Student: An arginine near the target's C-terminus forms a salt bridge with this antibody Fv. The target is UPF0248 protein ENV36_06610, from a Candidatus Bathyarchaeota archaeon.

Its sequence is: MYLLKVKCFDFKMHPLKNILNKLFWGGKEKPEDYKIVYIHRGAPGNLKSLNASCITKIGKSWFSFKDNEEEKIIPFHRVTLIVNLKTGEYLWRKL

The starting design is: VH: QVQLQQWGAGLLKPSETLSLTCAVYGGSFSGHYYSWIRQPPGKGLEWIGEIDDSGSTNYNPSLKSRVTMSVDTSKNQFSLKVSSVTAADTAVYFCARDLPSGPEPKVWGKGTTVTVSS VL: QSVLTQPPSASGTPGQRVSISCSGSSSAIRLDLVWWYQQLPGTAPKLLIFHANRRPSGVPDRFSGSKSGTSASLAISGLRSEDEADYYCAALGAGLRTIVFGTGTKVTVL

This is the structural model for those sequences.
């Protein structure tokens, strides 16, 4: 498991798109084992979290998830970290 | 099993630069964060900062102006420098390897006592 | 800067339950991004609890962690003389890029 940093050689792809695709389609990981923390103005400390299994779509620079029957979109630039709930390992940390 | 060995000068005069090195054995150097933590005599733990294998750092804001960390990936080593030391920098200094890709210190060195004379 | 406040000391007799609080800057604890370390005299700290309530392999189940809002707690049930040590919480600081250690609690077994 590795932490992907802002040293990506893919000129047009946000690093999180690759990380999230690997999480769902890489065959090694279970989305339910991961917490995603993101910036949300108005929440305590301006941070909220979701379980990655709640993601419904992964776009070029955003993902969507279902919250109380409502579909919400989070831009990748608001994601601060992704952490494995069983091991404590970080899949991604914004620097 | 991963082990950390640390070394450096233990006795300094005020205004000198503290310099410590930590080597990683028995495991992968890449894909981890490495940290320095200090503990003044009879007092609590203070996180100094962290560095990854690419040299990217995060420092304790209260120490940032005086702290430099570096890595030497060819030797599986990382280092700490603290400039302009005073008696307040007297402490046991620990190196640590964090969890893979995470900031949590998990494997700790045995510590190096650094004394700054008055 | 953020401070994680712990009681300076706690004590109990063998077999008792001892609890240690950790409170302070709130977002990391609320998000379960908090750890506990045990430091036996003369040694380096050892990871005891991660993510508020999870135990690494090899840590006895009489050590447990919990959190409520912005406060975390470590409990030691069935207190033993070997549990006499200093205990520190730790959490991610503001921005989730730094680590803050708690002020530390000396546990004494009477």
């Amino acid at each position: 498991m590795y932490l992907l940093k802002v040293k990506c050689f893919d000129f047009k792809m946000h690093p999180l798109k690759n990380i999230l695709n690997k999480l769902f389609w890489g065959g090694k990981e279970k989305p339910e084992d991961y917490k995603i923390v993101y910036i949300h103005r108005g929440a305590p400390g301006n941070l909220k979290s979701l379980n990655a299994s709640c993601i419904t779509k992964i776009g070029k620079s955003w993902f969507s998830f279902k919250d109380n029957e409502e579909e919400k979109i989070i831009p990748f630039h608001r994601v601060t970290l992704i952490v494995n709930l069983k091991t404590g390992e970080y899949l991604w940390r914004k620097l | 099993q991963v082990q950390l060995q640390q070394w450096g000068a233990g006795l300094l005069k005020p205004s000198e630069t503290l310099s410590l090195t930590c080597a990683v054995y028995g495991g992968s150097f890449s894909g981890h964060y490495y940290s320095w933590i200090r503990q003044p005599p009879g007092k609590g733990l203070e996180w100094i900062g962290e560095i990854d294998d690419s040299g990217s750092t995060n420092y304790n804001p209260s120490l940032k102006s005086r702290v430099t960390m570096s890595v030497d990936t060819s030797k599986n080593q990382f280092s700490l420098k603290v400039s302009s030391v005073t008696a307040a920098d007297t402490a046991v200094y620990f190196c640590a390897r964090d969890l893979p890709s995470g900031p949590e210190p998990k494997v700790w060195g045995k510590g190096t006592t650094v004394t700054v004379s008055s | 800067q953020s401070v994680l406040t712990q009681p300076p000391s706690a004590s109990g007799t063998p077999g008792q339950r001892v609890s240690i609080s950790c409170s302070g800057s709130s977002s990391a604890i609320r998000l379960d991004l908090v750890w506990w370390y045990q430091q036996l005299p003369g040694t380096a700290p050892k990871l005891l609890i991660f993510h508020a309530n999870r135990r690494p392999s090899g840590v006895p189940d009489r050590f447990s962690g919990s959190k409520s809002g912005t406060s975390a707690s470590l409990a030691i049930s069935g207190l033993r003389s070997e549990d006499e040590a200093d205990y520190y919480c730790a959490a991610l600081g503001a921005g989730l890029r730094t680590i803050v250690f708690g002020t530390g609690t000396k546990v004494t077994v009477l």

What surrounds that arginine?

Tutor: Arg93 belongs to a site of strands and loops. It pairs with HC Glu50, while Lys35 pairs with LC Asp32, and CDR-H3 lies along Gly88, Glu89 and Tyr90. Antibody residues are marked HC or LC for heavy or light chain, and unmarked ones are the target's, all numbered sequentially along each chain. The structures, and each swap's effect on binding, are computed rather than measured.

Student: What happens with tyrosine in place of HC Ser54?

Tutor: Predicted binding is essentially unchanged. Neither side chain keeps hold of the target from this CDR-H2 position, so the starting design remains the current lead.

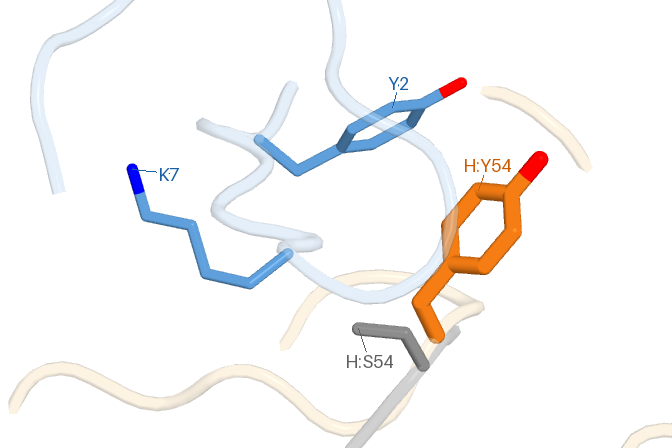
Tyrosine (orange) in place of HC Ser54 (gray), with target residues Tyr2 and Lys7 in blue. These views use one predicted model apiece and draw its polar contacts as dashes; the text follows the consensus of the predictions, so the two can differ.

Student: And methionine in place of LC Arg30, with threonine in place of LC Phe50?

Tutor: Predicted affinity is lower. In the current lead, the CDR-L1 arginine hydrogen-bonds to the backbone of Pro44 and Leu47, and the framework phenylalanine covers Lys86, Thr87 and Gly88. The variant cannot be placed reliably on the target, so its contacts are unknown, and neither swap can be blamed alone.

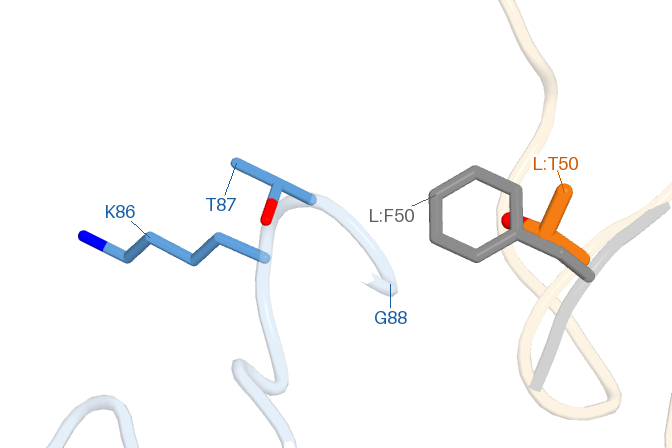
Threonine in place of LC Phe50, laid onto the earlier pose, with Lys86, Thr87 and Gly88.

Student: What about phenylalanine in place of HC Leu99, with lysine in place of LC Arg97?

Tutor: Predicted binding is greatly improved, making this the current lead. The CDR-H3 ring reaches Thr87 as well as Gly88. In CDR-L3, lysine stays against Leu95 but loses arginine's hydrogen bonds to Arg93 and Leu95, while LC Ser27 gains one to the Pro44 backbone. Broader coverage of the Gly88 loop may help, though the swaps share the credit.

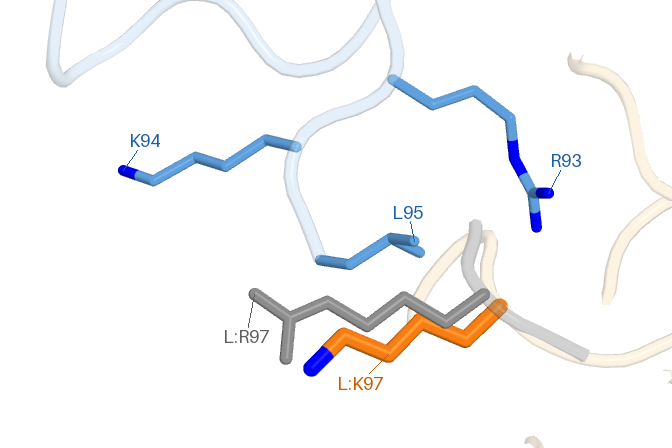
Lysine in place of LC Arg97, with Arg93, Lys94 and Leu95.

Student: How does tyrosine in place of LC Phe50 fare?

Tutor: It is predicted to weaken binding. Tyrosine adds a hydrogen bond to the Thr87 backbone but gives up Lys86, and LC Leu31 loses contact with Val37. Accommodating the hydroxyl may cost more in fit than the bond returns.

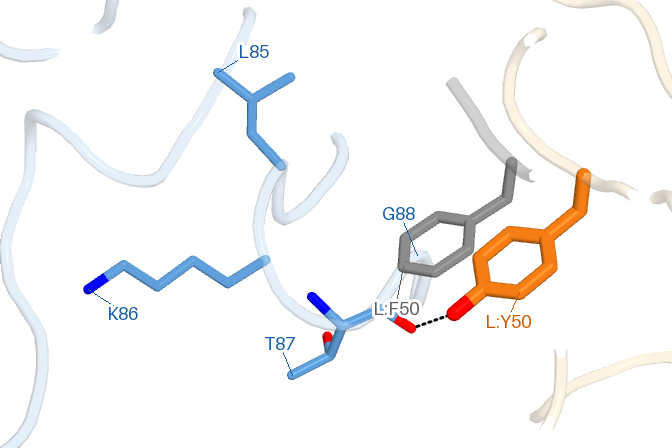
Tyrosine in place of LC Phe50, with Leu85 through Gly88.

Student: And isoleucine in place of LC Leu92?

Tutor: Predicted affinity is much lower. Either residue only grazes Leu81 and Tyr90, although LC Leu31 again loses Val37. Branching nearer the backbone might disturb CDR-L3, but the contacts don't explain so large a drop.

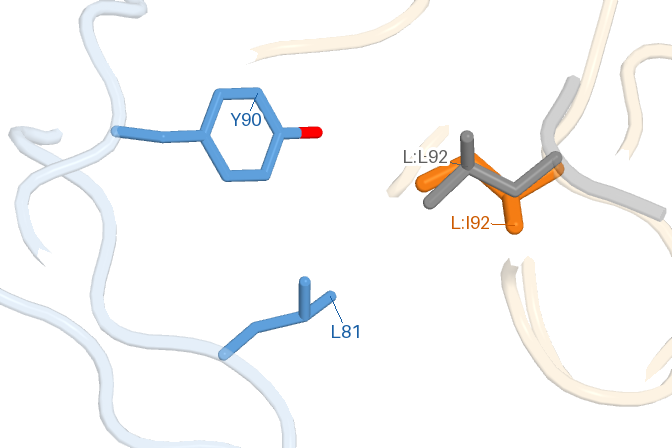
Isoleucine in place of LC Leu92, with Leu81 and Tyr90.

Student: What does tyrosine in place of HC Glu104 do?

Tutor: It sharply reduces predicted binding. The CDR-H3 glutamate rests against Tyr90 and hydrogen-bonds to it, whereas tyrosine scarcely reaches it. A bulky ring seems to fit poorly here, despite a new contact between LC His51 and Leu85.

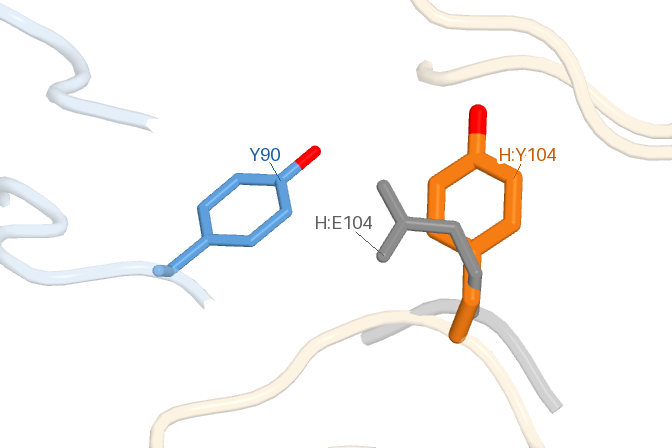
Tyrosine in place of HC Glu104, with Tyr90.

Student: How about arginine in place of HC Tyr33, with glycine in place of HC Pro100?

Tutor: Predicted affinity is far lower. The CDR-H1 arginine meets Arg93 and Leu95 more fully than tyrosine does, but brings two positive charges together. Glycine loses proline's contact with Glu89 and its backbone hydrogen bond with Tyr90. HC Phe99 also leaves Gly88, and HC Glu104 leaves Tyr90. Repulsion and a looser CDR-H3 could both contribute, outweighing contacts gained elsewhere.

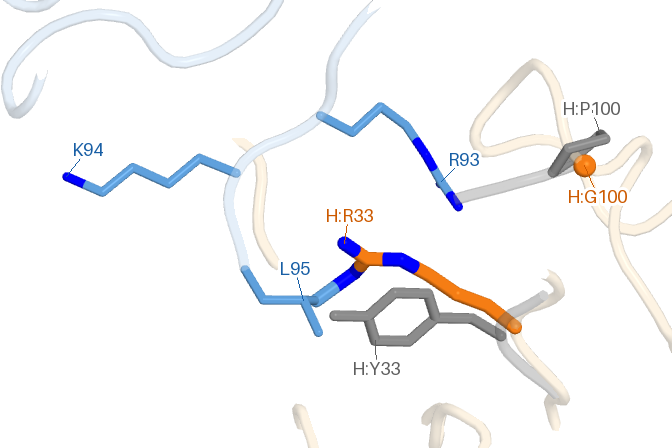
Arginine in place of HC Tyr33 and glycine in place of HC Pro100, with Arg93, Lys94 and Leu95, the old binder laid onto the new pose.

Student: And tyrosine in place of HC Phe99, with tryptophan in place of HC Ser101?

Tutor: Predicted binding is reduced. Tyrosine keeps Gly88 but trades Thr87 for Glu89, tryptophan touches Tyr90 as serine does, and LC Leu31 loses Val37. The extra bulk apparently buys little, though either swap could be responsible.

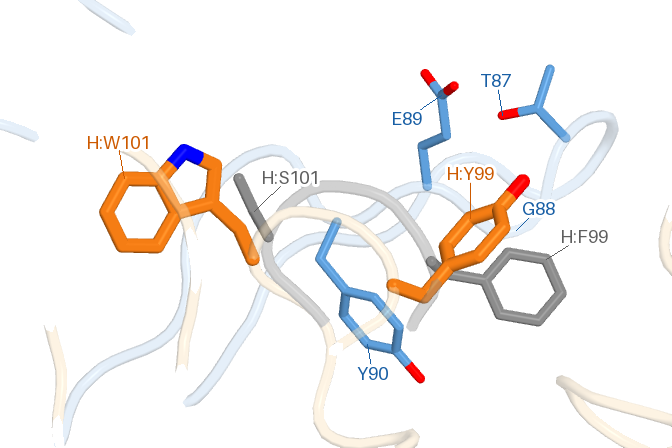
Tyrosine in place of HC Phe99 and tryptophan in place of HC Ser101, with Thr87 through Tyr90.

Student: What about glycine in place of HC Ser101?

Tutor: Predicted affinity is much higher, and the swap joins the current lead. Serine's contact with Tyr90 gives way to a hydrogen bond from glycine's backbone to Arg93. Glycine allows backbone angles that other residues resist, which may let this proline-rich loop settle against the target.

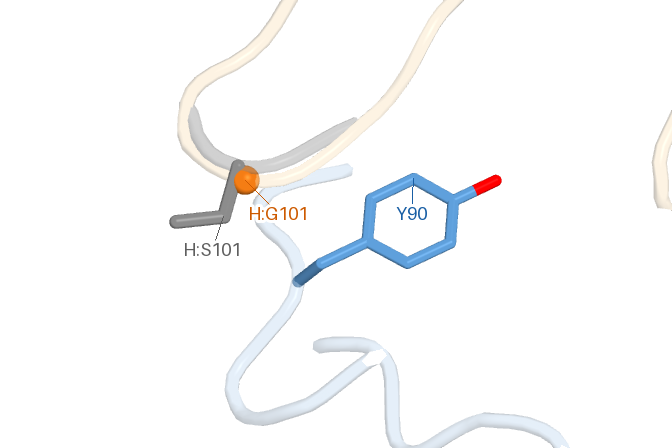
Glycine in place of HC Ser101, with Tyr90.

Student: And glycine in place of HC Glu104?

Tutor: Predicted binding stays about the same, so the current lead keeps its glutamate. That side chain's Tyr90 contacts vanish, but HC Phe99 now reaches Tyr90 and the HC Pro103 backbone hydrogen-bonds to it. Arg93 exchanges its bond with HC Gly101 for one with LC Leu96, and LC Lys97 loses its packing against Leu95. Gains and losses appear to cancel.

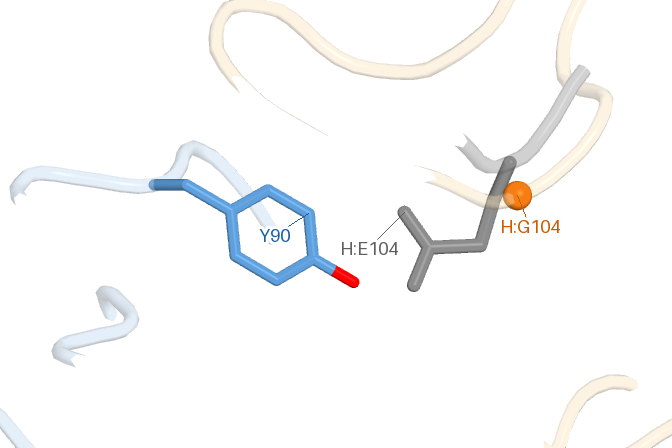
Glycine in place of HC Glu104, with Tyr90.

Student: How does tryptophan in place of HC Glu104 compare?

Tutor: Predicted affinity is lower. Tryptophan still touches and hydrogen-bonds to Tyr90, and the light chain gains some contacts. However, HC Tyr33 loses Arg93, HC Phe99 loses Gly88, and LC Arg30 loses its bond to Pro44. Making room for the ring probably shifts the wider interface.

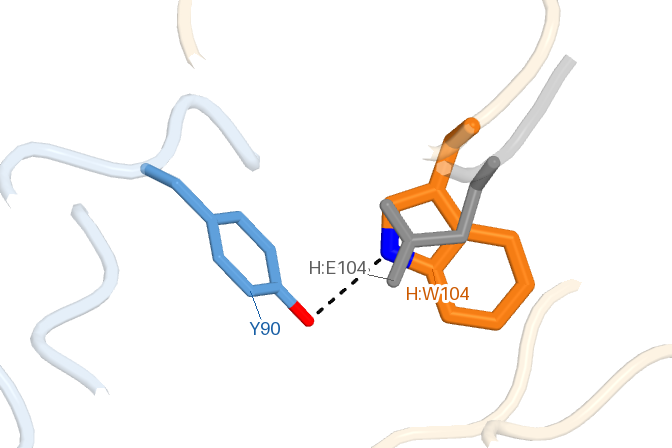
Tryptophan in place of HC Glu104, with Tyr90.

Student: What happens with lysine in place of HC Asp52?

Tutor: The swap leaves predicted binding about level and is not kept. Neither residue makes lasting contact from this CDR-H2 position, which may be why reversing the charge is tolerated.

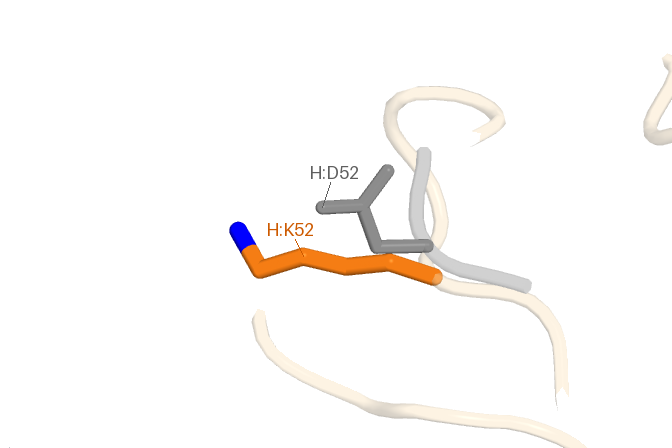
Lysine in place of HC Asp52, with no target residue near enough to draw.

Student: And methionine in place of LC Arg30, with isoleucine in place of LC Leu33?

Tutor: This CDR-L1 pair is predicted to weaken binding. Methionine stays against Pro44, but its side chain cannot donate arginine's hydrogen bonds to the target backbone. Isoleucine brushes Val37, Leu81 and Tyr90, where leucine brushes Leu81 and Val83. Elsewhere, LC Leu31 gains Lys48 and LC His51 loses Gly88. The missing bonds may matter, but no variant isolates the methionine.

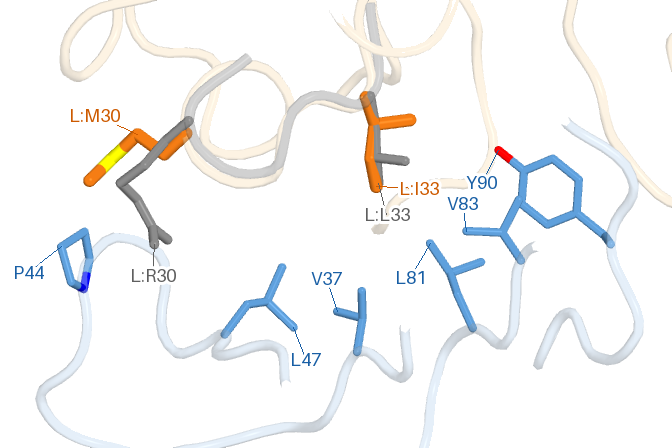
Methionine in place of LC Arg30 and isoleucine in place of LC Leu33, with Val37, Pro44, Leu47, Leu81, Val83 and Tyr90.

Student: What does isoleucine in place of HC Phe99 do?

Tutor: Predicted binding is reduced. Phenylalanine lies on Gly88, while isoleucine finds no stable partner. HC Pro100 lets go of Glu89 and Tyr90, and HC Gly101 of Arg93, although other heavy-chain residues gain contacts with Arg93 and Leu95. A flat ring plausibly suits the backbone that Gly88 leaves exposed, steadying CDR-H3.

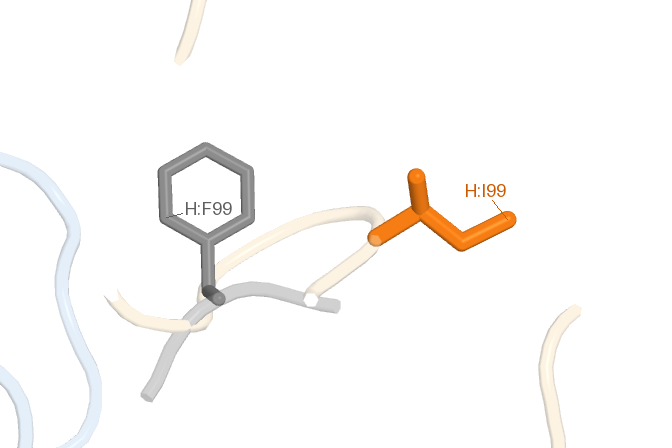
Isoleucine in place of HC Phe99, the old binder laid onto the new pose, with no target residue near enough to draw.

Student: How about tyrosine in place of HC Gly102, with tryptophan in place of LC Leu31?

Tutor: Predicted affinity is far lower. In the current lead, the CDR-H3 glycine skims Tyr90 and Arg93, while the CDR-L1 leucine nestles against Val37 and Leu47 and bonds to Lys35 through its backbone. Either large ring might crowd the interface, but the variant's placement is too uncertain to tell.

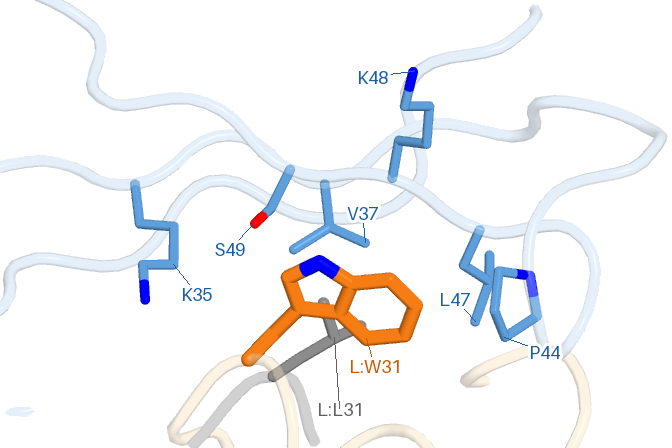
Tryptophan in place of LC Leu31, with Lys35, Val37, Pro44 and Leu47 through Ser49.

Student: And lysine in place of HC Asp52, with glycine in place of HC Glu104?

Tutor: Together they are predicted to strengthen binding, and both enter the current lead. Neither new residue holds the target directly. As with the glycine alone, Tyr90 loses the glutamate and gains HC Phe99 and a backbone bond from HC Pro103. LC Leu31 adds Lys48, while HC Gly101 and LC Arg30 lose their hydrogen bonds to the target. Each swap is neutral alone, and the contacts don't explain their joint benefit.

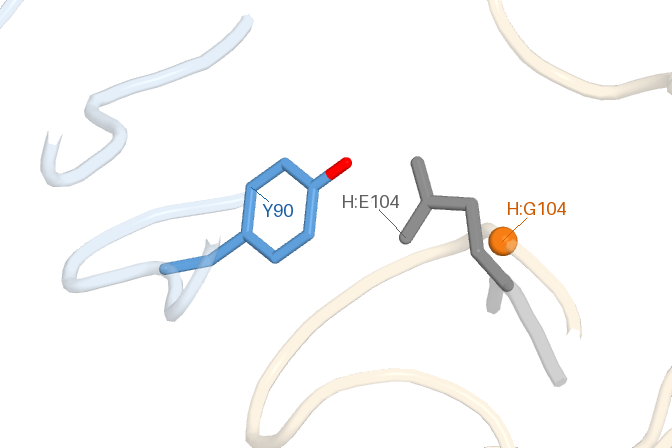
Glycine in place of HC Glu104, with Tyr90.

Student: Which variant ranks highest overall?

Tutor: That one, with a confidently modelled interface and predicted affinity far higher than the start's. It carries HC Lys52, HC Phe99, HC Gly101, HC Gly104 and LC Lys97.

Its sequence is: VH: QVQLQQWGAGLLKPSETLSLTCAVYGGSFSGHYYSWIRQPPGKGLEWIGEIKDSGSTNYNPSLKSRVTMSVDTSKNQFSLKVSSVTAADTAVYFCARDFPGGPGPKVWGKGTTVTVSS VL: QSVLTQPPSASGTPGQRVSISCSGSSSAIRLDLVWWYQQLPGTAPKLLIFHANRRPSGVPDRFSGSKSGTSASLAISGLRSEDEADYYCAALGAGLKTIVFGTGTKVTVL

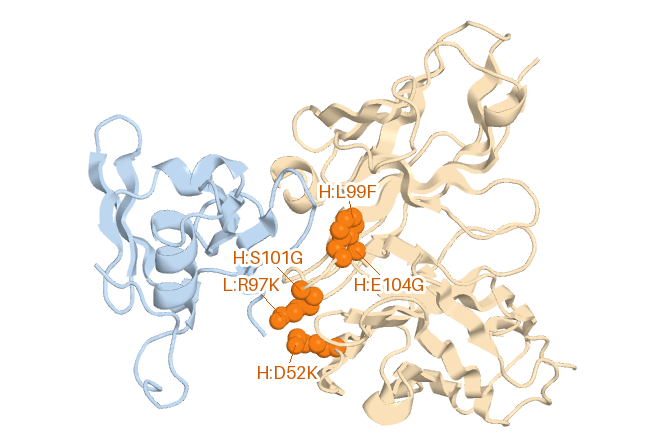
The final complex, with the target pale blue, the binder pale orange and side chains that differ from the start as orange spheres.

Student: So what does this target want from a binder?

Tutor: The predictions favor plain aromatic rings, HC Phe99 and LC Phe50, over the Thr87 and Gly88 loop. Along Tyr90 they favor a CDR-H3 that bonds through its backbone at HC Pro100 and HC Pro103, with little bulk at HC Gly101 and HC Gly104, the latter helping only alongside HC Lys52.

The best variant also keeps acids opposite the target's positive charges, HC Glu50 at Arg93 and LC Asp32 at Lys35, though no swap tests them. LC Leu31 and LC Leu96 supply hydrophobic contact around Leu47, and LC Lys97 hydrogen-bonds to the C-terminal backbone.

The predictions disfavor large rings at HC position 104, tyrosine at LC position 50, and isoleucine at HC position 99 or LC position 92. Less certainly, since these swaps come paired, they warn against replacing LC Arg30 or HC Pro100, putting positive charge beside Arg93, or adding bulk at LC position 31 or HC positions 101 and 102.